# Fitting a minibinder to a SnoaL-like domain

How do you hold on to a surface where greasy side chains, exposed backbone and positive charges lie close together? Nonpolar groups need to be covered, yet any polar group that loses its water needs a new partner. That is the problem posed by this site on a SnoaL-like domain-containing protein from Myxococcia.

Here is the target: MPTAEQMRSVLNRYLQGVTDHNVDAVLALLDDDVSVEDPVGGSAGTHVVGRDAVGEFFRKGFSRSQPHPTLTGPIHTTPGHEAAMAFTLGLTLGGQASEVDVIDVVEFNDAGKIVRLRAFWNPNEIRPAG

And here is our starting minibinder, 64 residues long: SEEEEDAAYDAAADRVERTFRAQHDKFPDPEGFLRGLYDMYLEDLEASAERKERVRRRLLALLR

In silico complex, binder last:
């Protein structure tokens, strides 16, 4: 079971990987059978299972919107194998700086790899940044 | 299947339209905002040519 410190370390590395648009850095943190919902309840292609499919999902997202997450509070850990974080996600849409508030809820396996990531946000709340 | 792909494409188009209607008046370039949403949700989805054309016309009408 991962400790709270291990979960926090993985999530900080995840956020850095997203900021750097570095797909390989993100994939290194994931279990082979990982699932991602981004956003939860979204349209086709937003619930993705398997490390390769998740890698492609991130690669496309990084190229299309150049995401930049900024934590808005501490990473919240639990005595179990889950952690959560809130951040403002910067996006570039049609050349326009945009942002939306997101909560990620993340589950880890015994090896400390991310096995499930659920991103809570609503596209209807995307707003201009700045 | 093509039927499933077209249904998923319509669902993504519905998402784009709802998001555009919710926020377009806050963006200084609403046409650019719509293009960004199209690129994010629709560009790489598979669908029949007829469906893609119908959706394109539907989304362009939002700019009028």
């Amino acid at each position: 079971m991962p400790t709270a410190e291990q979960m926090r370390s993985v999530l900080n590395r995840y956020l850095q990987g997203v900021t750097d648009h570095n797909v390989d850095a993100v994939l290194a943190l994931l279990d082979d059978d990982v699932s991602v919902e981004d956003p939860v309840g979204g349209s086709a292609g937003t619930h993705v299972v398997g490390r390769d499919a998740v890698g492609e999902f991130f690669r496309k997202g990084f190229s299309r919107s150049q995401p930049h997450p900024t934590l808005t509070g501490p990473i919240h850990t639990t005595p179990g194998h889950e952690a959560a974080m809130a951040f403002t996600l910067g996006l570039t849409l049609g050349g326009q700086a945009s942002e939306v508030d997101v909560i990620d809820v993340v589950e880890f396996n015994d090896a400390g790899k991310i096995v499930r990531l659920r991103a809570f946000w609503n596209p209807n709340e995307i707003r201009p940044a700045g | 299947s093509e039927e499933e792909e077209d249904a998923a494409y319509d669902a993504a188009a519905d998402r784009v339209e709802r998001t555009f209607r919710a926020q377009h008046d806050k963006f200084p370039d609403p046409e650019g905002f719509l293009r960004g949403l199209y690129d994010m949700y629709l560009e790489d989805l598979e669908a029949s040519a007829e469906r893609k054309e119908r959706v394109r016309r539907r989304l362009l009408a939002l700019l009028r």

The binder's first helix lies along the target's Pro123 to Pro128 stretch, the following loop reaches Gln96 and Ser98, and the second helix crosses Leu93 on its way toward Lys60 and Arg64. Every structure and outcome here is a computed prediction, untested at the bench. Each variant is built on, and compared with, the best so far, which I call the working design.

## 1. A8H

Following A8H, predicted binding to the target is essentially unaltered. Neither alanine nor histidine at this early position in the binder's first helix makes a lasting contact, so the new ring presumably has little to act on. We keep the starting design.

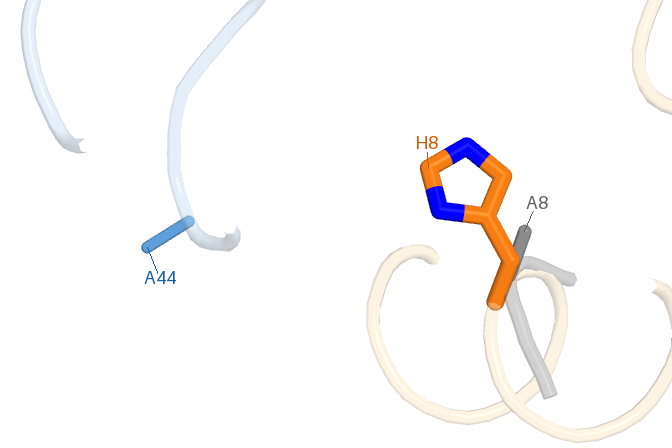
A8H near the target's Ala44, with the old side chain in gray, the new one in orange and the target in blue. These views use one predicted model apiece and draw its polar contacts as dashes; the discussion ignores those that don't recur across predictions.

## 2. F27K and D39E

In the presence of F27K and D39E, predicted binding appears greatly diminished. The binder's loop residue Phe27 rests against the target's Ser98, Arg127 and Pro128, while Asp39, in the second helix, only grazes the target's Arg64. The variant cannot be placed reliably on the target. I suspect the exchange of a flat ring for a positive charge beside an arginine, but the replacements are not separated here. Both are dropped.

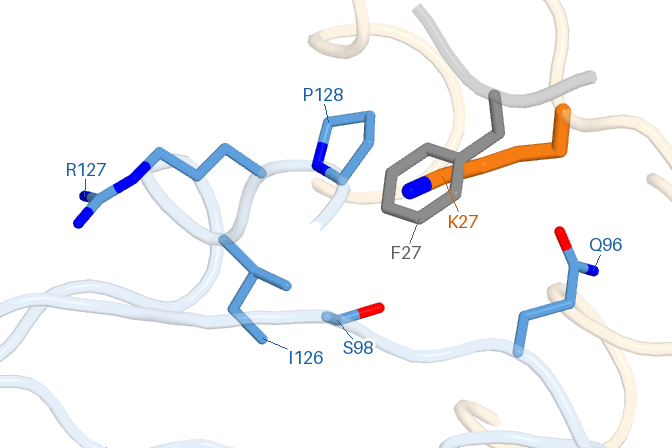
F27K with the target's Gln96, Ser98, Ile126, Arg127 and Pro128.

## 3. G32I

In the G32I variant, recognition of the target is predicted to be poorer. Gly32, in the binder's second helix, skims the target's Leu93, Gly94 and Gln96. A branched side chain may crowd that approach, although the model yields no dependable arrangement to inspect. Glycine stays.

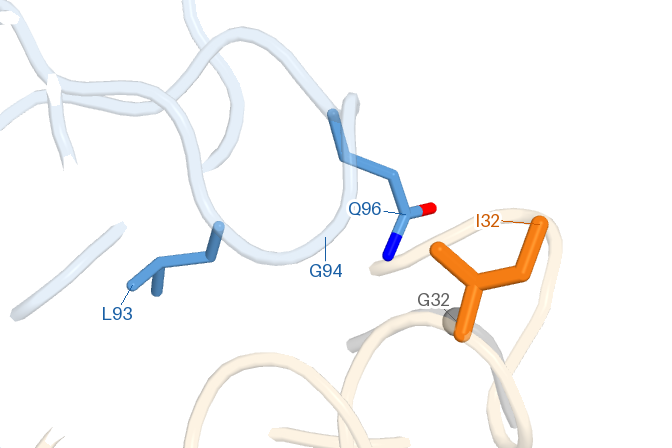
G32I beside the target's Leu93, Gly94 and Gln96.

## 4. F27L

The way I see it, F27L is a large loss for predicted binding. This time the binder's Phe27 changes alone, and its fit against the target's Ser98, Arg127 and Pro128 gives way to an uncertain complex. Leucine is hydrophobic too, so I infer that the patch needs a broad aromatic face, which can lie against proline and arginine. We keep phenylalanine.

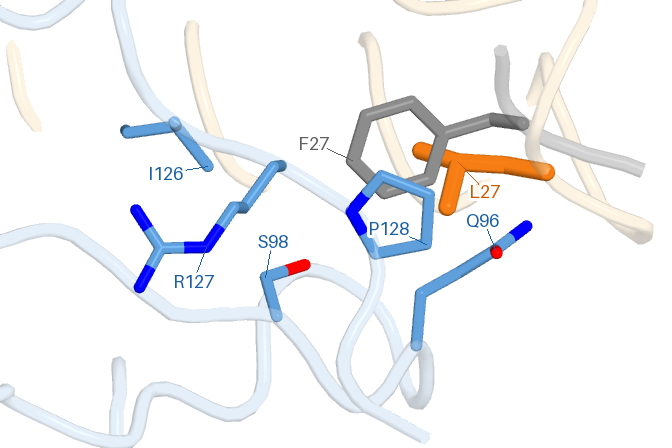
F27L among the target's Gln96, Ser98, Ile126, Arg127 and Pro128.

## 5. G36S

There is reason to expect that G36S makes binding weaker. Gly36, a turn beyond Gly32 in the binder's second helix, lightly brushes the target's Leu93 and Gly94. With serine in this design, the binder's placement is uncertain, so the contacts offer no explanation. The working design stands.

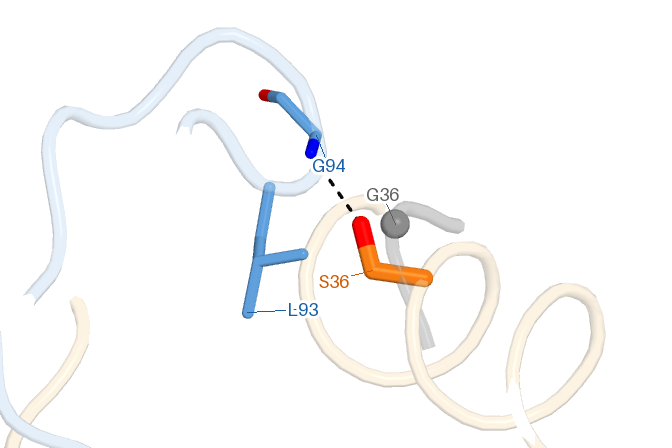
G36S next to the target's Leu93 and Gly94.

## 6. A22G and D39I

Following A22G and D39I, computed binding is reduced. The binder's Ala22, in the first helix, leans on the target's Asn124, and glycine removes that methyl group while tending to loosen helices. Isoleucine removes the binder's negative charge near the target's Arg64. Either could matter, and no trustworthy complex emerges to decide between them. We take neither.

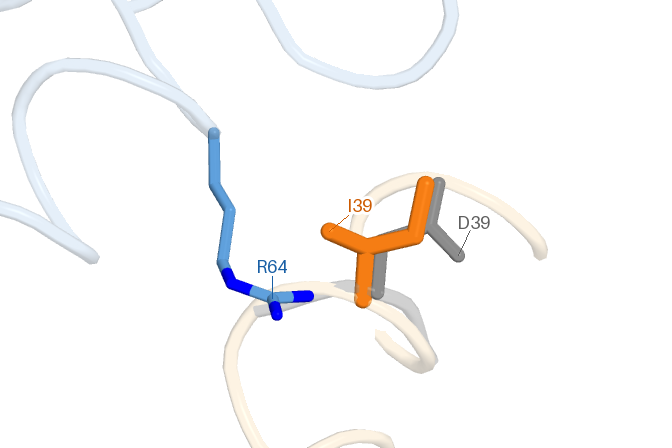
D39I near the target's Arg64.

## 7. K26H and F27L

In the presence of K26H and F27L, modelled binding appears sharply diminished. The binder's Lys26, at the end of the first helix, joins Phe27 in covering the target's Pro128, and the variant finds no convincing position. F27L alone carries a large penalty, so we learn only that histidine does not rescue it. Both are set aside.

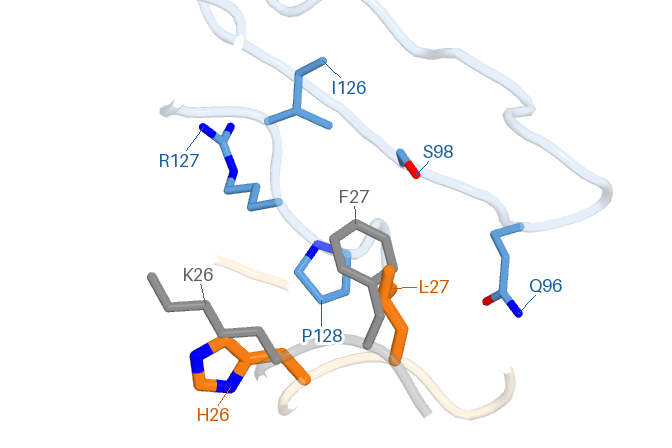
K26H and F27L with the target's Gln96, Ser98, Ile126, Arg127 and Pro128.

## 8. H24G

In the H24G variant, predicted recognition is far better. Yet neither residue, late in the binder's first helix, steadily touches the target. Elsewhere, the binder's Phe33 gains packing on the target's Ile126, while the binder's Gln23 stops packing on the target's Asn124. Perhaps glycine lets the helix end and loop settle differently, but direct contacts do not explain the gain. This becomes the working design.

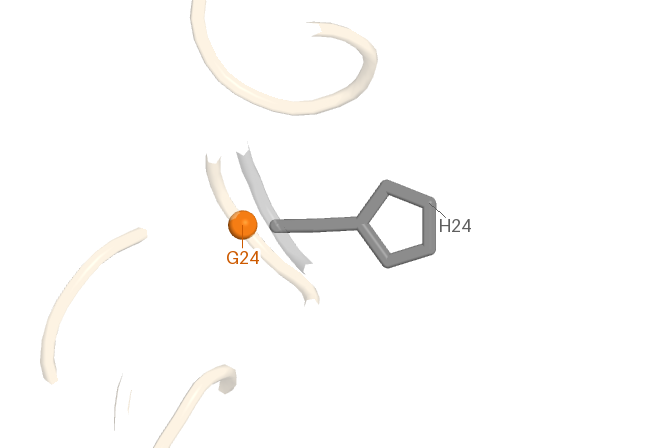
H24G, with no target residue close enough to be drawn.

## 9. T19S and D29N

As I read it, T19S with D29N is a loss for predicted binding. In the binder's first helix, Ser19 keeps threonine's packing on the target's Pro123 and its backbone hydrogen bond to Asn124, but trades the side-chain bond to Asn124 for one to Pro123's backbone. In the binder's loop, Asn29 keeps the backbone bond to the target's Gln96 but loses aspartate's packing there. These modest shifts identify no culprit, and we discard the pair.

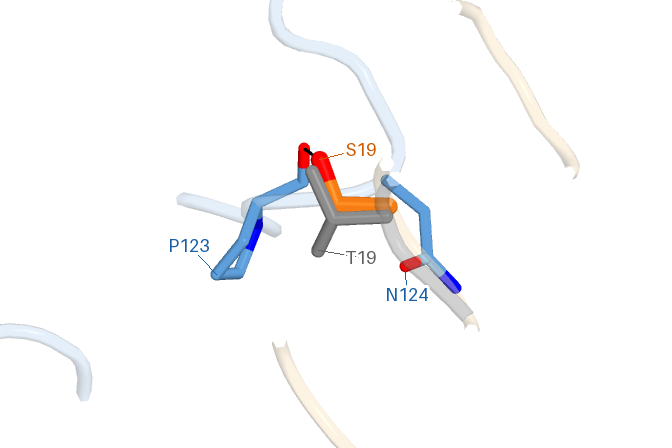
T19S against the target's Pro123 and Asn124.

## 10. Q23E

There is reason to expect that Q23E weakens binding. Glutamate, in the binder's first helix, still touches the target's Ile126 but lacks glutamine's hydrogen bond to the Asn124 backbone. Farther away, the binder's Glu43 loses its salt bridge to the target's Arg64. One plausible cost is an unpaired negative charge near the target's Ile126 and Glu125. Glutamine stays.

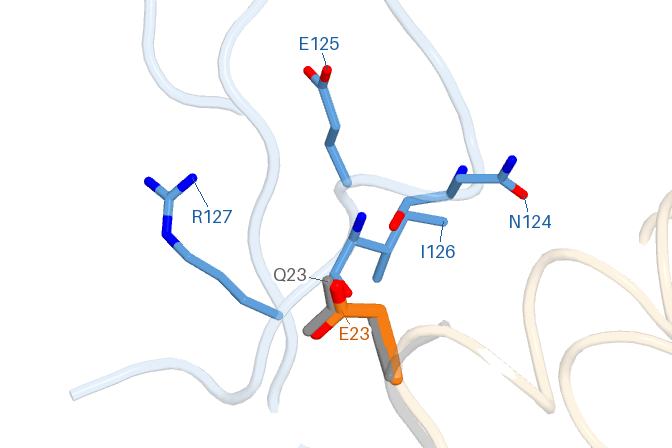
Q23E beside the target's Asn124, Glu125, Ile126 and Arg127.

## 11. D44Y

Following D44Y, predicted binding is reduced. The binder's Asp44, in the loop after the second helix, forms salt bridges with the target's Lys60 and Arg64. Tyrosine merely rests against Arg64, and although the binder's Thr19 gains packing on the target's Asn124, that apparently cannot make up for the lost charge pairing. We keep aspartate.

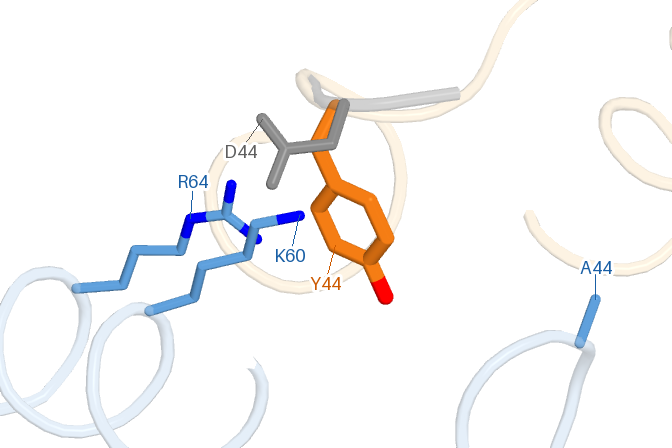
D44Y with the target's Ala44, Lys60 and Arg64.

## 12. Y41F

In the presence of Y41F, computed binding appears enhanced. In the working design, Tyr41 of the binder's second helix makes only glancing contact with the target's Trp121 and Pro123, whereas phenylalanine packs against both. Shedding the hydroxyl probably lets the ring settle onto this nonpolar surface. The gain comes even though the binder's Glu43 loses its salt bridge to the target's Arg64. We carry Y41F forward.

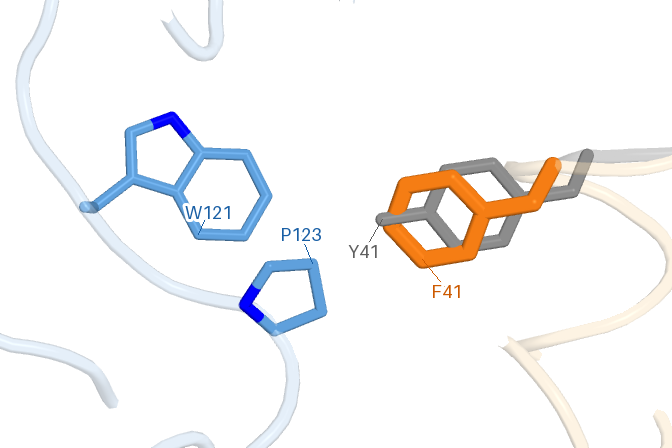
Y41F against the target's Trp121 and Pro123.

## 13. T19A and M40L

In the T19A and M40L variant, predicted recognition is better. The binder's Ala19 keeps the packing on the target's Pro123 and the backbone bond to Asn124, while giving up threonine's other contacts with Asn124. In the binder's second helix, Leu40 takes over methionine's contact with the target's Leu93.

Meanwhile, the binder's Arg15 shifts its packing from the target's Ala44 to Gly45 and gains hydrogen bonds to Gly45 and Thr46. The binder's Asp29 loses packing on the target's Gln96, and its Asp44 loses the salt bridge to Lys60. Alanine suits a helix and leucine is less floppy than methionine, so either might help. Both join the working design.

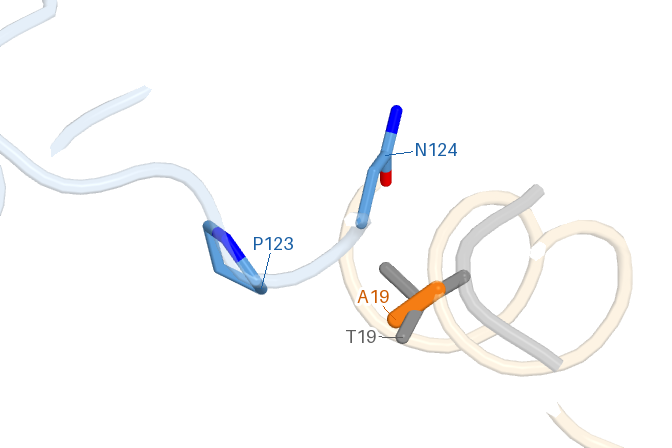
T19A beside the target's Pro123 and Asn124.

## 14. R15Q and G36S

The way I see it, R15Q with G36S is a gain for predicted binding. In the binder's first helix, Arg15 reaches the target's Ala44, Gly45 and Thr46. The shorter Gln15 instead hydrogen bonds to both backbone and side chain of the target's Ser43, still touching Pro123. The binder's Ser36 now packs on the target's Leu93 and bonds to the Gly94 backbone.

The neighbors adjust. The binder's Asp39 bonds through backbone to the target's Arg64, its Asp44 regains Lys60, and its Phe41 moves from Trp121 toward Thr46. The binder's Leu40 and Glu43 lose their packing on the target's Leu93 and Arg64, respectively.

Remember that G36S alone fares worse in the starting design. Its surroundings may now suit it, or glutamine may outweigh its cost. We carry both forward.

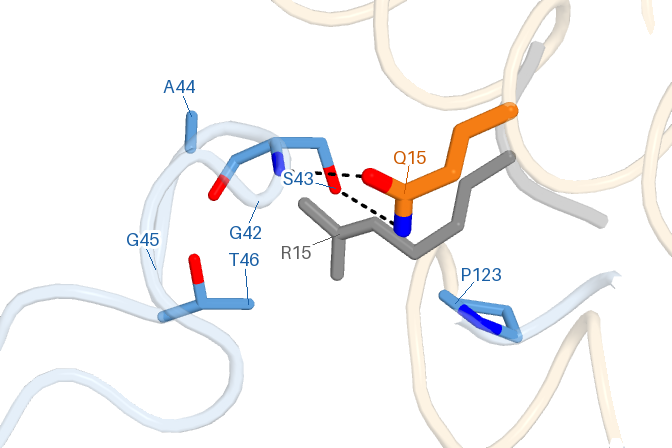
R15Q with the target's Gly42, Ser43, Ala44, Gly45, Thr46 and Pro123.

## 15. F33L and L37K

There is reason to expect that F33L with L37K makes binding weaker. In the binder's second helix, Phe33 spans the target's Leu93 and Ile126, but leucine reaches only Leu93. The binder's Leu37 grazes Ile126, and lysine brings a charge to the edge of that residue and the target's Pro123. The binder's Gln23 gains bonds to the target's backbone, while its Ser36 loses the bond to Gly94. Poorer nonpolar cover is a likely cause, though I cannot divide the blame. Neither is kept.

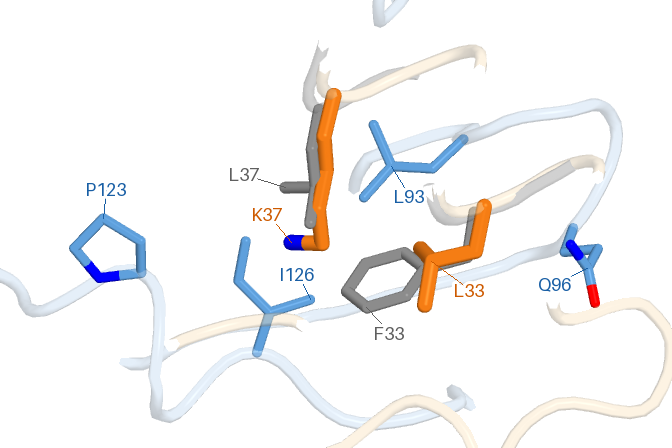
F33L and L37K among the target's Leu93, Gln96, Pro123 and Ile126.

## 16. Q23V and L45I

Following Q23V and L45I, predicted binding is about the same. The binder's Val23 retains contact with the target's Ile126 but lets go of Asn124, and its loop residue Ile45 sits on the target's Ala44 as leucine does. The binder's Phe27 and Phe41 gain packing on the target's Ile126 and Trp121, respectively, while its Gln15 leaves Pro123. So glutamine's hydrogen bond at position 23 seems dispensable here, perhaps offset by the added packing. The working design is unchanged.

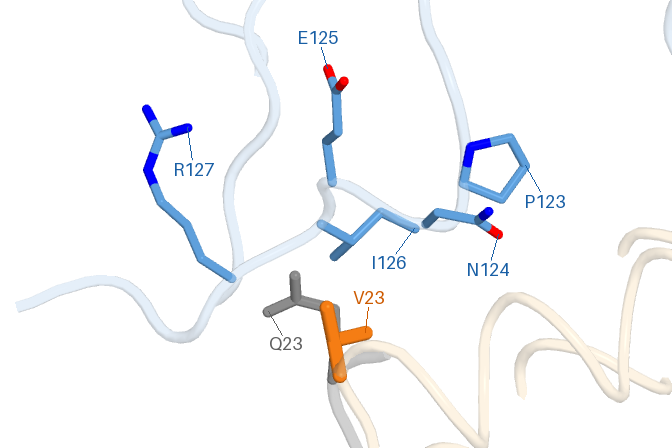
Q23V beside the target's Pro123, Asn124, Glu125, Ile126 and Arg127.

## 17. Q15E and F27L

In the presence of Q15E and F27L, modelled binding appears greatly diminished. The binder's Glu15 preserves the hydrogen bonds to the target's Ser43, though not the packing there. Where the binder's Phe27 covers the target's Gln96, Ser98, Arg127 and Pro128, leucine only skims Gln96. The binder's Ala19 and Gln23 also lose their bonds to the target's Asn124, despite new contacts nearby. This resembles the result for F27L alone, so glutamate's share is unclear. We drop both.

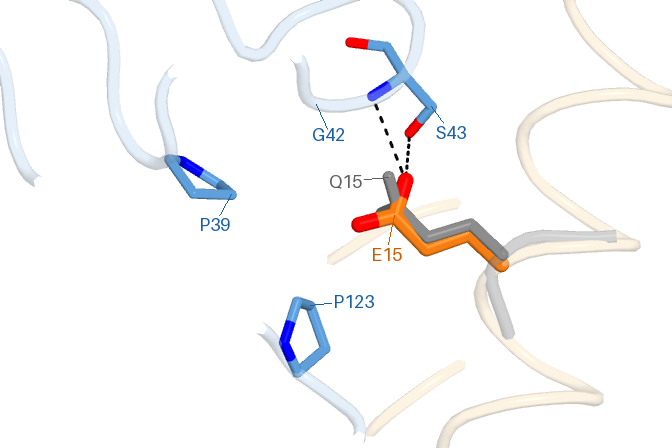
Q15E with the target's Pro39, Gly42, Ser43 and Pro123.

## What this target wants

The best design comes from variant 14 and carries R15Q, T19A, H24G, G36S, M40L and Y41F. Its interface is modelled with confidence, and its predicted binding is far better than that of the start.

Its sequence is: SEEEEDAAYDAAADQVERAFRAQGDKFPDPEGFLRSLYDLFLEDLEASAERKERVRRRLLALLR

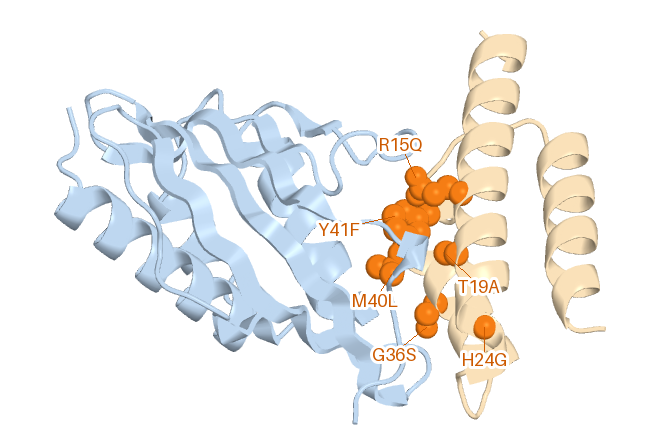
The final complex, with the target in pale blue, the binder in pale orange and side chains that differ from the start as orange spheres.

The predictions favor aromatic rings on the binder's contact face. The clearest case is Phe27, against the target's Arg127 and Pro128. Phenylalanine is also preferred to tyrosine at binder position 41, by the target's Pro123, and, less certainly, to leucine at 33, across Leu93 and Ile126. They favor an acid at binder position 44, facing the target's Lys60 and Arg64, and glycine at 24 and 32.

Around these, the modelled interface uses the binder's Gln15 at the target's Ser43, its Ala19, Ala22 and Gln23 along Pro123 to Ile126, and its Ser36 at Gly94. Gln15, Ala19, Ser36 and Leu40 earn support only in pairs, and serine may depend on its context.

The predictions argue against leucine or lysine at binder position 27, branched bulk at 32, a negative charge at 23, and giving up the charge at 44. They also favor looking beyond the contact surface, since the largest computed gain comes from a position that makes no steady contact with the target.